Target, a bacterial plasmid stabilization system protein: MRKLVWDSSFKHAFKKHTKNNQKLKELIFTAVDELAKDPFQAKLKTHKLSGQLKGLWACWVEYDCRIIFTFEYDKETNEEIIVLIDLGTHDEVY

Starting design, an 85-residue minibinder: QKKKRRDMEKIKEIVEEMRELIEKIKSGGGNDEEDREAIEEALELADEFFEYMDDFDDDDDDEYDEEMDEFFDLYYLFYRLINRQ

Predicted starting complex, target first:
Amino acid sequence: MRKLVWDSSFKHAFKKHTKNNQKLKELIFTAVDELAKDPFQAKLKTHKLSGQLKGLWACWVEYDCRIIFTFEYDKETNEEIIVLIDLGTHDEVY
Amino acid sequence: QKKKRRDMEKIKEIVEEMRELIEKIKSGGGNDEEDREAIEEALELADEFFEYMDDFDDDDDDEYDEEMDEFFDLYYLFYRLINRQ
């Protein structure tokens, strides 16, 4: 399993996107768990972003929610890290 | 304000209790029923945390960063225990 880092921007986005929406909170953590297991599973639809988000990746949570993230490497533990950056709707990402 | 300080104290208590519950499960001292009870208690605490989080003032976002970090780590661990592979 890959190590996860919750960026402050992700925490802010989580609070805003999931306000009063317990189901979405659960769906996001389901996607995060699957991302940590294997980020390139077909159901996650993981892909690189372009434009202003070039260098970042997106994966699918549900119709109008994607996780924005990047990969980093922890030299001390020799582990791959997934840094969770943001949440976005289809229109915000694409 | 007095309400905000009280909320911060409750959030810290929630995170501390969740931490104690995960350590109890990791120690291996409980049986399957005790582990299930600890997970259920942690989920109730998580629901309470989410209620506080939904009420966070936008002006106060930075004040809760440490508690939010630890909560996300703890909730993720309990989430994995519930949805065992």
């Amino acid at each position: 399993m890959r190590k996860l880092v919750w960026d402050s921007s992700f925490k802010h986005a989580f609070k805003k996107h999931t306000k009063n929406n317990q189901k979405l909170k659960e769906l996001i953590f389901t996607a995060v768990d699957e991302l940590a297991k294997d980020p390139f599973q077909a159901k996650l639809k993981t892909h690189k972003l372009s434009g202003q988000l070039k260098g970042l990746w997106a994966c699918w949570v549900e119709y109008d929610c994607r996780i924005i993230f990047t990969f980093e490497y922890d030299k001390e533990t020799n582990e791959e890290i997934i840094v969770l950056i943001d949440l976005g709707t289809h229109d915000e990402v694409y | 304000q007095k309400k905000k300080r009280r909320d911060m104290e409750k959030i810290k208590e929630i995170v501390e209790e969740m931490r104690e519950l995960i350590e109890k499960i990791k120690s291996g001292g409980g049986n399957d029923e005790e582990d299930r009870e600890a997970i259920e208690e942690a989920l109730e605490l998580a629901d309470e945390f989410f209620e506080y989080m939904d009420d966070f003032d936008d002006d106060d976002d930075d004040e809760y960063d440490e508690e939010m970090d630890e909560f996300f780590d703890l909730y993720y661990l309990f989430y994995r225990l519930i949805n065992r592979q």

The site is mostly helical. The target's L4 and W6, on a strand, join its helical F10, F14 and F29 in a hydrophobic patch, bordered by polar residues including K11, H12, K15, K25 and D33. The binder faces this patch with helix 2, helix 3 and the loop between them. Every structure and every effect on binding described here is predicted by computer, not measured. All changes are in the binder, and each trial is built on and compared with the best design so far, initially the starting design.

## Trial 1

What does F50N+M68D do to binding?

Predicted affinity falls. On helix 2, F50 rests against the target's F14 and K25, whereas the small, polar N50 finds no lasting partner. On helix 3, position 68 trades packing against target K11 for a salt bridge with K15, and the binder shifts. Losing the aromatic ring is a plausible cause, but the effects of the two changes cannot be separated.

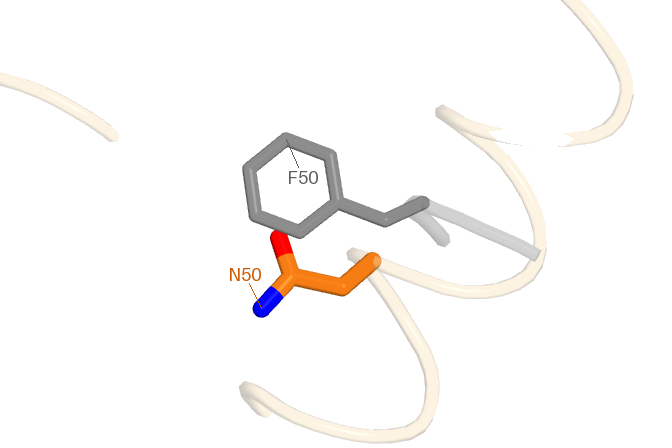
F50N, with the old binder laid onto the new pose; close-ups show the old side chain in gray, the new one in orange and any target residues in blue. The close-ups each come from a single predicted structure, whose polar contacts are dashed; the text goes by what most predictions agree on, which may be fewer bonds.

## Trial 2

How does the design fare with F56L+Y76D?

The pair is predicted to weaken binding greatly. Y76, on helix 3, lies across the target's L4, W6, F29 and D33 and hydrogen-bonds to D33. Aspartate only grazes the patch and puts a charge beside hydrophobic groups, which is probably costly. In the binder's loop, L56 also loses most of the contact F56 has with target K15.

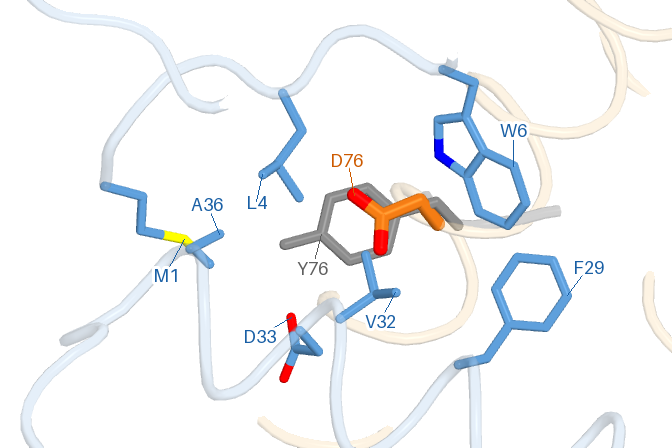
Y76D beside the target's L4, W6, F29 and D33.

## Trial 3

What follows from D47E+D58N?

Predicted affinity stays about the same. Either acid at position 47, on helix 2, only brushes target Q22. N58, early in helix 3, gives up a salt bridge with target K15, which suggests that this charge pair is dispensable.

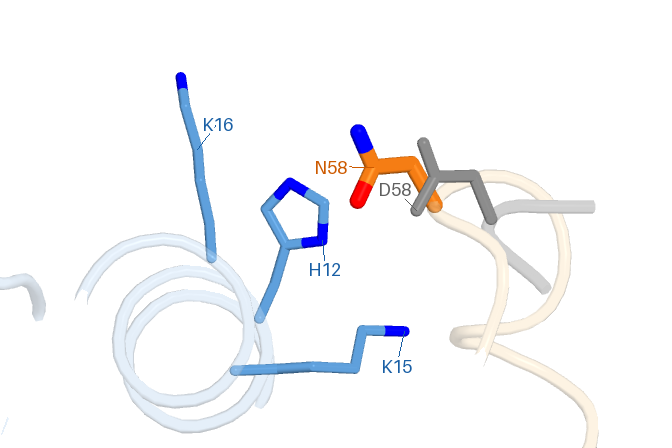
D58N near the target's H12, K15 and K16.

## Trial 4

Does R6K+D61N alter binding?

There is little predicted effect. Position 6, on helix 1, has no stable target contact in either form. On helix 3, N61 loses the aspartate's hydrogen bond to target H12 and its salt bridge with K15. Such polar links may add little because water competes for them.

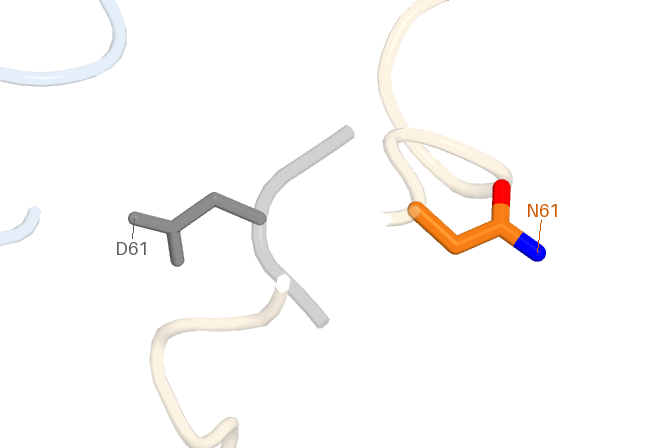
D61N, with the old binder superimposed on the new pose.

## Trial 5

Where does Y76M+R80Y take the design?

Predicted affinity decreases. M76 still reaches the target's W6 and F29, but loses the packing against L4 and the hydrogen bond to D33. Further along helix 3, Y80 touches target M1 as arginine does. A flexible methionine may cover the patch less well than a flat ring, though neither change is tested alone.

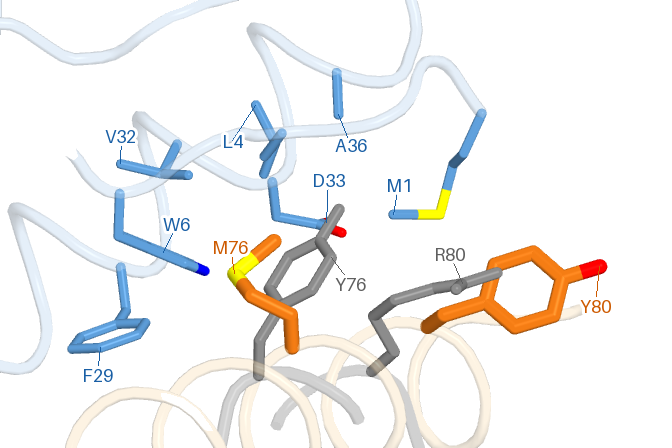
Y76M+R80Y with the target's M1, L4, W6, F29 and D33.

## Trial 6

What is the effect of F50Y+R80M?

Predicted affinity falls sharply. The binder can no longer be placed reliably on the target, so there are no new contacts to explain the result. Beforehand, F50 meets target F14 and K25, and R80 meets target M1. Tyrosine's added hydroxyl may suit that hydrophobic spot poorly, but this is conjecture.

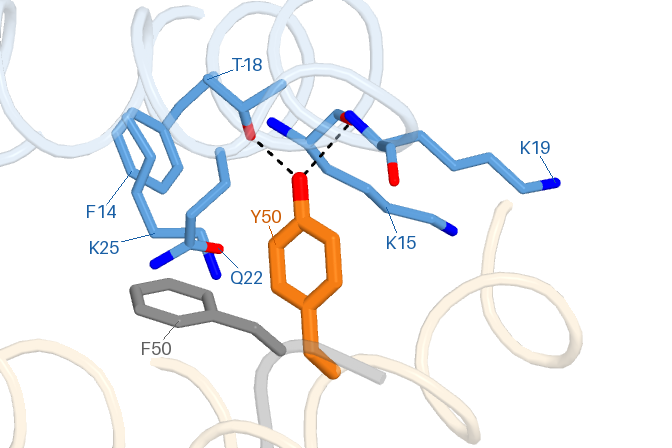
F50Y with the target's F14, K15 and K25.

## Trial 7

How does binding respond to D54E+R80V?

Predicted affinity holds roughly steady. E54, on helix 2, keeps the contact with target K19 and the salt bridge with K25, while dropping a hydrogen bond to the backbone of N20. V80 leaves target M1 and only skims D33. Neither lost contact appears essential.

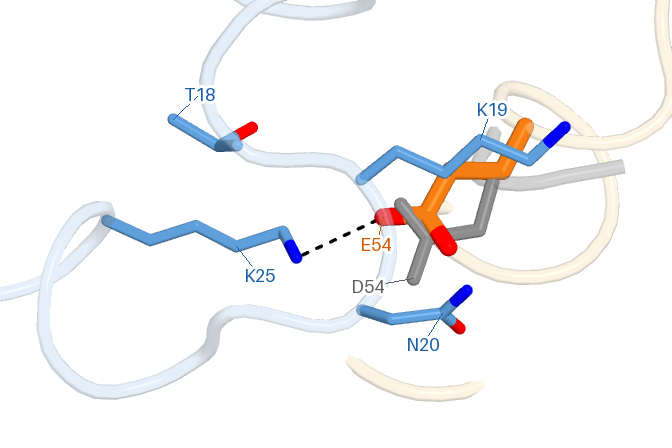
D54E beside the target's K19, N20 and K25.

## Trial 8

What happens with D57E+D65E?

Binding is predicted to be much as before. Loop position 57 hardly reaches target K15 with either side chain, and position 65, on helix 3, retains its salt bridge with target K11. A flexible lysine can probably accommodate the longer acid.

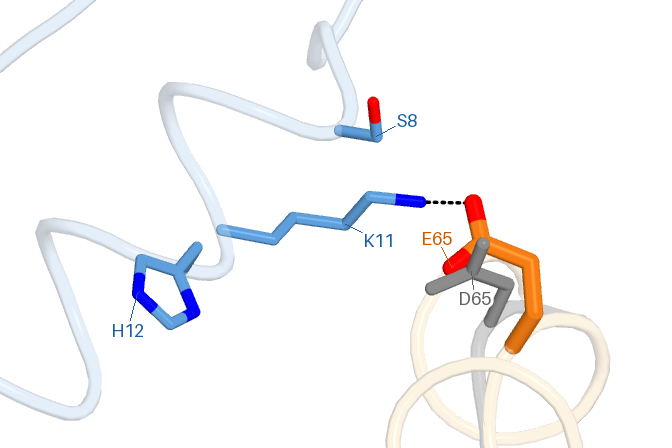
D65E near the target's S8, K11 and H12.

## Trial 9

What comes of F50Y+D57L?

A large decrease in predicted affinity follows. Y50 still meets target F14, but moves from K25 to K15 and hydrogen-bonds to T18, while L57 settles against K15. The whole binder shifts, and its M53 loses contact with target F14 and K25. The new hydrogen bonding apparently does not repay the disturbed packing.

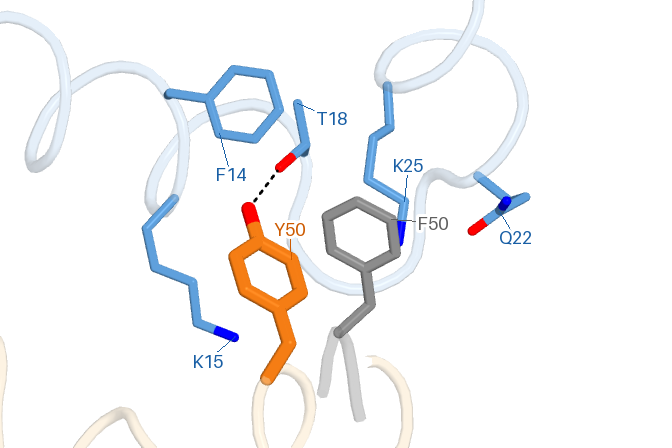
F50Y among the target's F14, K15, T18 and K25.

## Trial 10

How does M53W+D69N affect the design?

Predicted affinity rises, and both changes are carried forward in the best design so far. On helix 2, M53 touches the target's F14, K15 and K25; W53 instead spans K11, F14 and K15 and adds a backbone hydrogen bond with K15. On helix 3, N69 replaces a salt bridge to target K11 with a hydrogen bond.

Elsewhere, binder R80 gains a salt bridge with target D33, and binder D54 loses its bridge with K25. Tryptophan's broad ring plausibly suits the phenylalanine and the lysines' hydrocarbon stems, although the gain belongs to the pair.

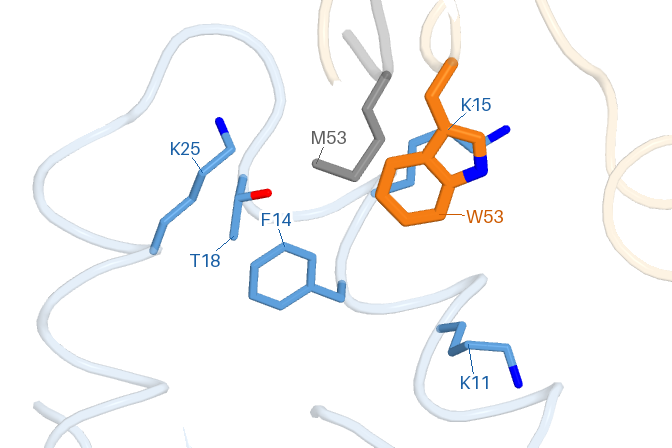
M53W with the target's K11, F14, K15 and K25.

## Trial 11

What does F50W+D73F bring?

It is predicted to weaken binding substantially. W50 keeps target F14 and K25 and also reaches F29, but binder W53 loses its backbone hydrogen bond with K15. On helix 3, F73 cannot make the aspartate's hydrogen bond to target W6 and finds no steady substitute. Excess bulk at 50, the lost bond at 73, or both could be responsible.

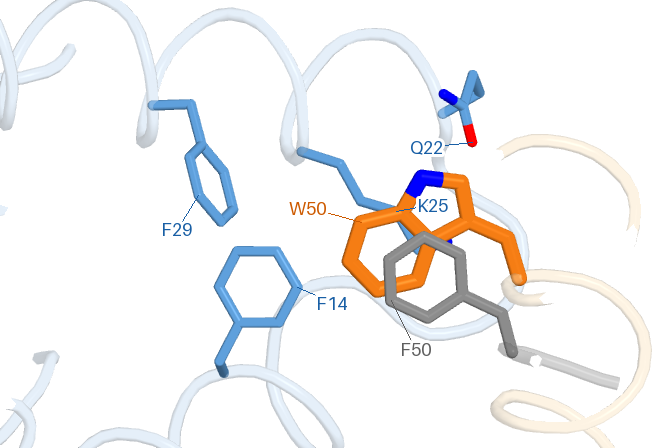
F50W beside the target's F14, K25 and F29.

## Trial 12

How does F50V+D73E turn out?

Predicted affinity falls steeply. V50 touches target K15 in place of F14 and K25, the binder moves, and its W53 also loses target F14. Because E73 preserves the hydrogen bond to target W6, the likelier explanation is that valine is too small to replace the ring.

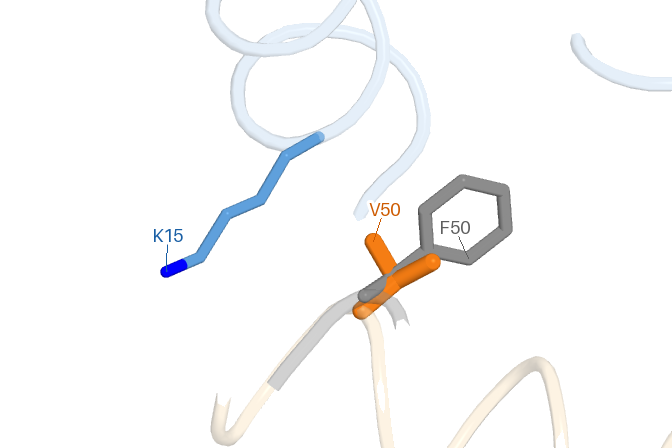
F50V near target K15, with the old binder overlaid on the new pose.

## Trial 13

What results from F72M+Y79M?

Predicted affinity decreases greatly. Both original rings sit on helix 3: F72 contacts the target's W6, K11, F14 and F29, and Y79 its F29, T30 and D33. With the methionines, no trustworthy arrangement of the complex emerges. The rings probably help seat the helix, but their separate shares are unknown.

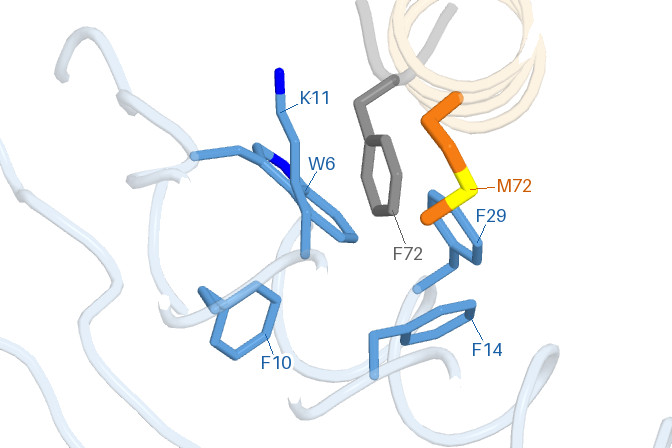
F72M with the target's W6, K11, F14 and F29.

## Trial 14

Does D54G+D73S make a difference?

Binding is predicted to be far weaker, and the contacts do not explain why. D54 by now only brushes target K15 and K19, glycine makes no lasting contact, and S73 keeps the hydrogen bond to target W6. Glycine might destabilize helix 2, or removing two negative charges might lessen attraction to this lysine-rich site.

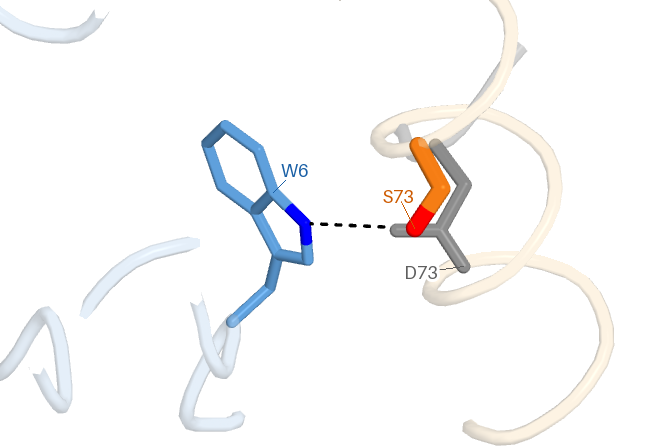
D73S next to target W6.

## Trial 15

What does the design do with D59E+Y79F?

Its predicted affinity increases, making this the best design so far, with both changes kept. Position 59, on helix 3, has no stable target contact before or after. F79 gives up tyrosine's hydrogen bond to target T30 and its contact with D33, and lies against E26, F29 and T30. The ring may sit more comfortably without a hydroxyl, though an indirect contribution from E59 cannot be excluded.

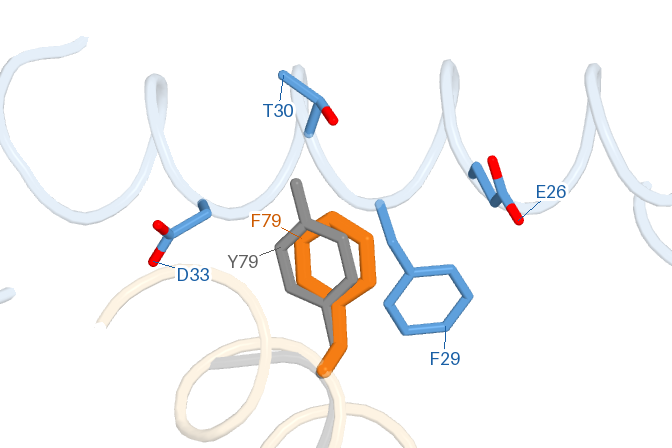
Y79F beside the target's E26, F29, T30 and D33.

## Trial 16

What is the outcome of Y75I+Y76F?

Predicted affinity falls a long way. I75, on helix 3, still touches target F29, as tyrosine does. F76 keeps the packing against target L4, W6, F29 and D33 and adds V32, but cannot hydrogen-bond to D33. These modest differences hardly account for so large a loss. Branched isoleucine may fit against target F29 less well than a ring.

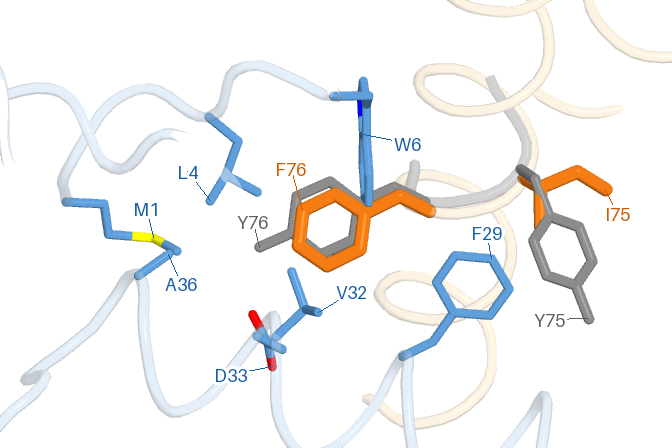
Y75I+Y76F with the target's L4, W6, F29, V32 and D33.

## Trial 17

How does F72V+F79V compare?

These changes are predicted to weaken binding severely. V72 retains target W6 and F29 but no longer reaches K11 or F14, and V79 loses its hold on target E26, F29 and T30. Binder D73 also loses its hydrogen bond to W6. Valine is hydrophobic but apparently too short here, and it favors helices less.

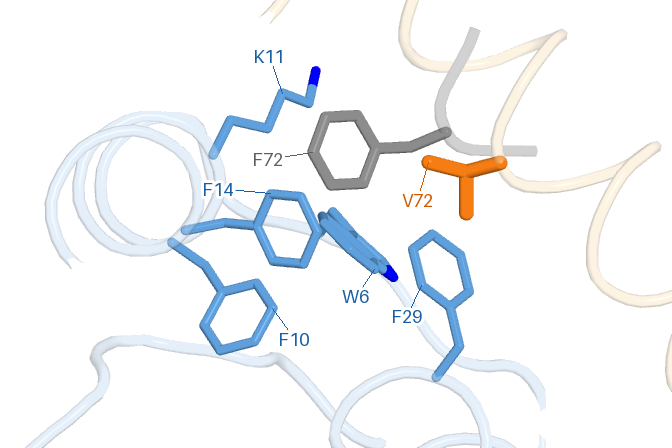
F72V among the target's W6, K11, F14 and F29.

## Trial 18

What happens to binding with D65E+Y76F?

Predicted affinity is essentially unchanged, and the pair is not kept. E65 maintains the salt bridge with target K11. F76 loses the hydrogen bond to target D33 but covers the same residues, plus M1 and V32. The ring therefore seems to matter more than its hydroxyl, which points to Y75I as the likelier source of the loss in trial 16.

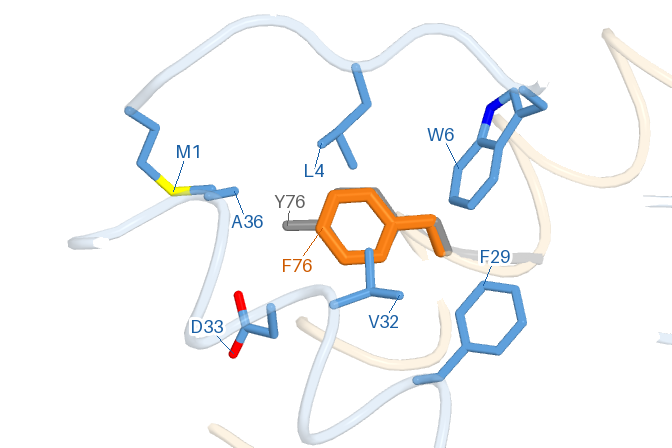
Y76F near the target's M1, L4, W6, F29, V32 and D33.

## The final design

The best design overall carries M53W+D59E+D69N+Y79F. Its predicted affinity is far higher than the starting design's, and its interface is modelled with confidence.

Final sequence: QKKKRRDMEKIKEIVEEMRELIEKIKSGGGNDEEDREAIEEALELADEFFEYWDDFDDEDDDEYDEEMNEFFDLYYLFFRLINRQ

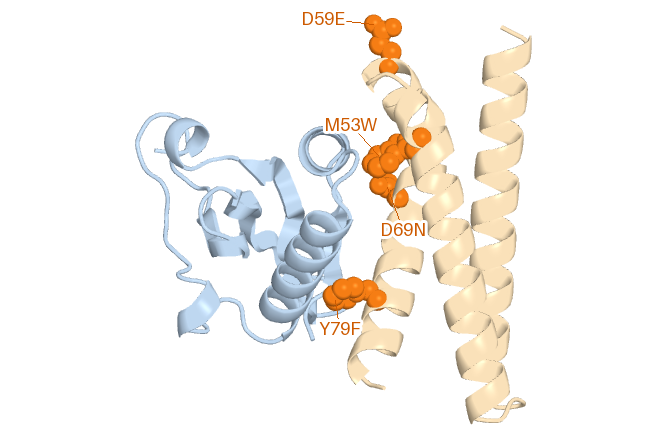
The whole final complex, with the target in pale blue, the binder in pale orange and side chains that differ from the start as orange spheres.

## What this target wants from a binder

The predictions favor a broad aromatic face over the target's W6, F14 and F29, supplied by the binder's F50, W53, F72, Y75, Y76 and F79. Position 50 looks especially selective, since every variant with a smaller, larger or more polar residue there fares worse. Tryptophan is favored at 53, phenylalanine at 72 and 79, and tyrosine at 75, while 76 accepts tyrosine or phenylalanine. Because the changes come in pairs, these preferences are inferences.

Around that core, the favored design offers polar partners: D65 and N69 for target K11, D73 for target W6, and R80 for target D33. Several edge positions appear tolerant, accepting glutamate at 54 or 65 and asparagine at 58 or 61. The predictions argue against replacing the core rings with aliphatic or charged side chains, and against combining glycine at 54 with serine at 73.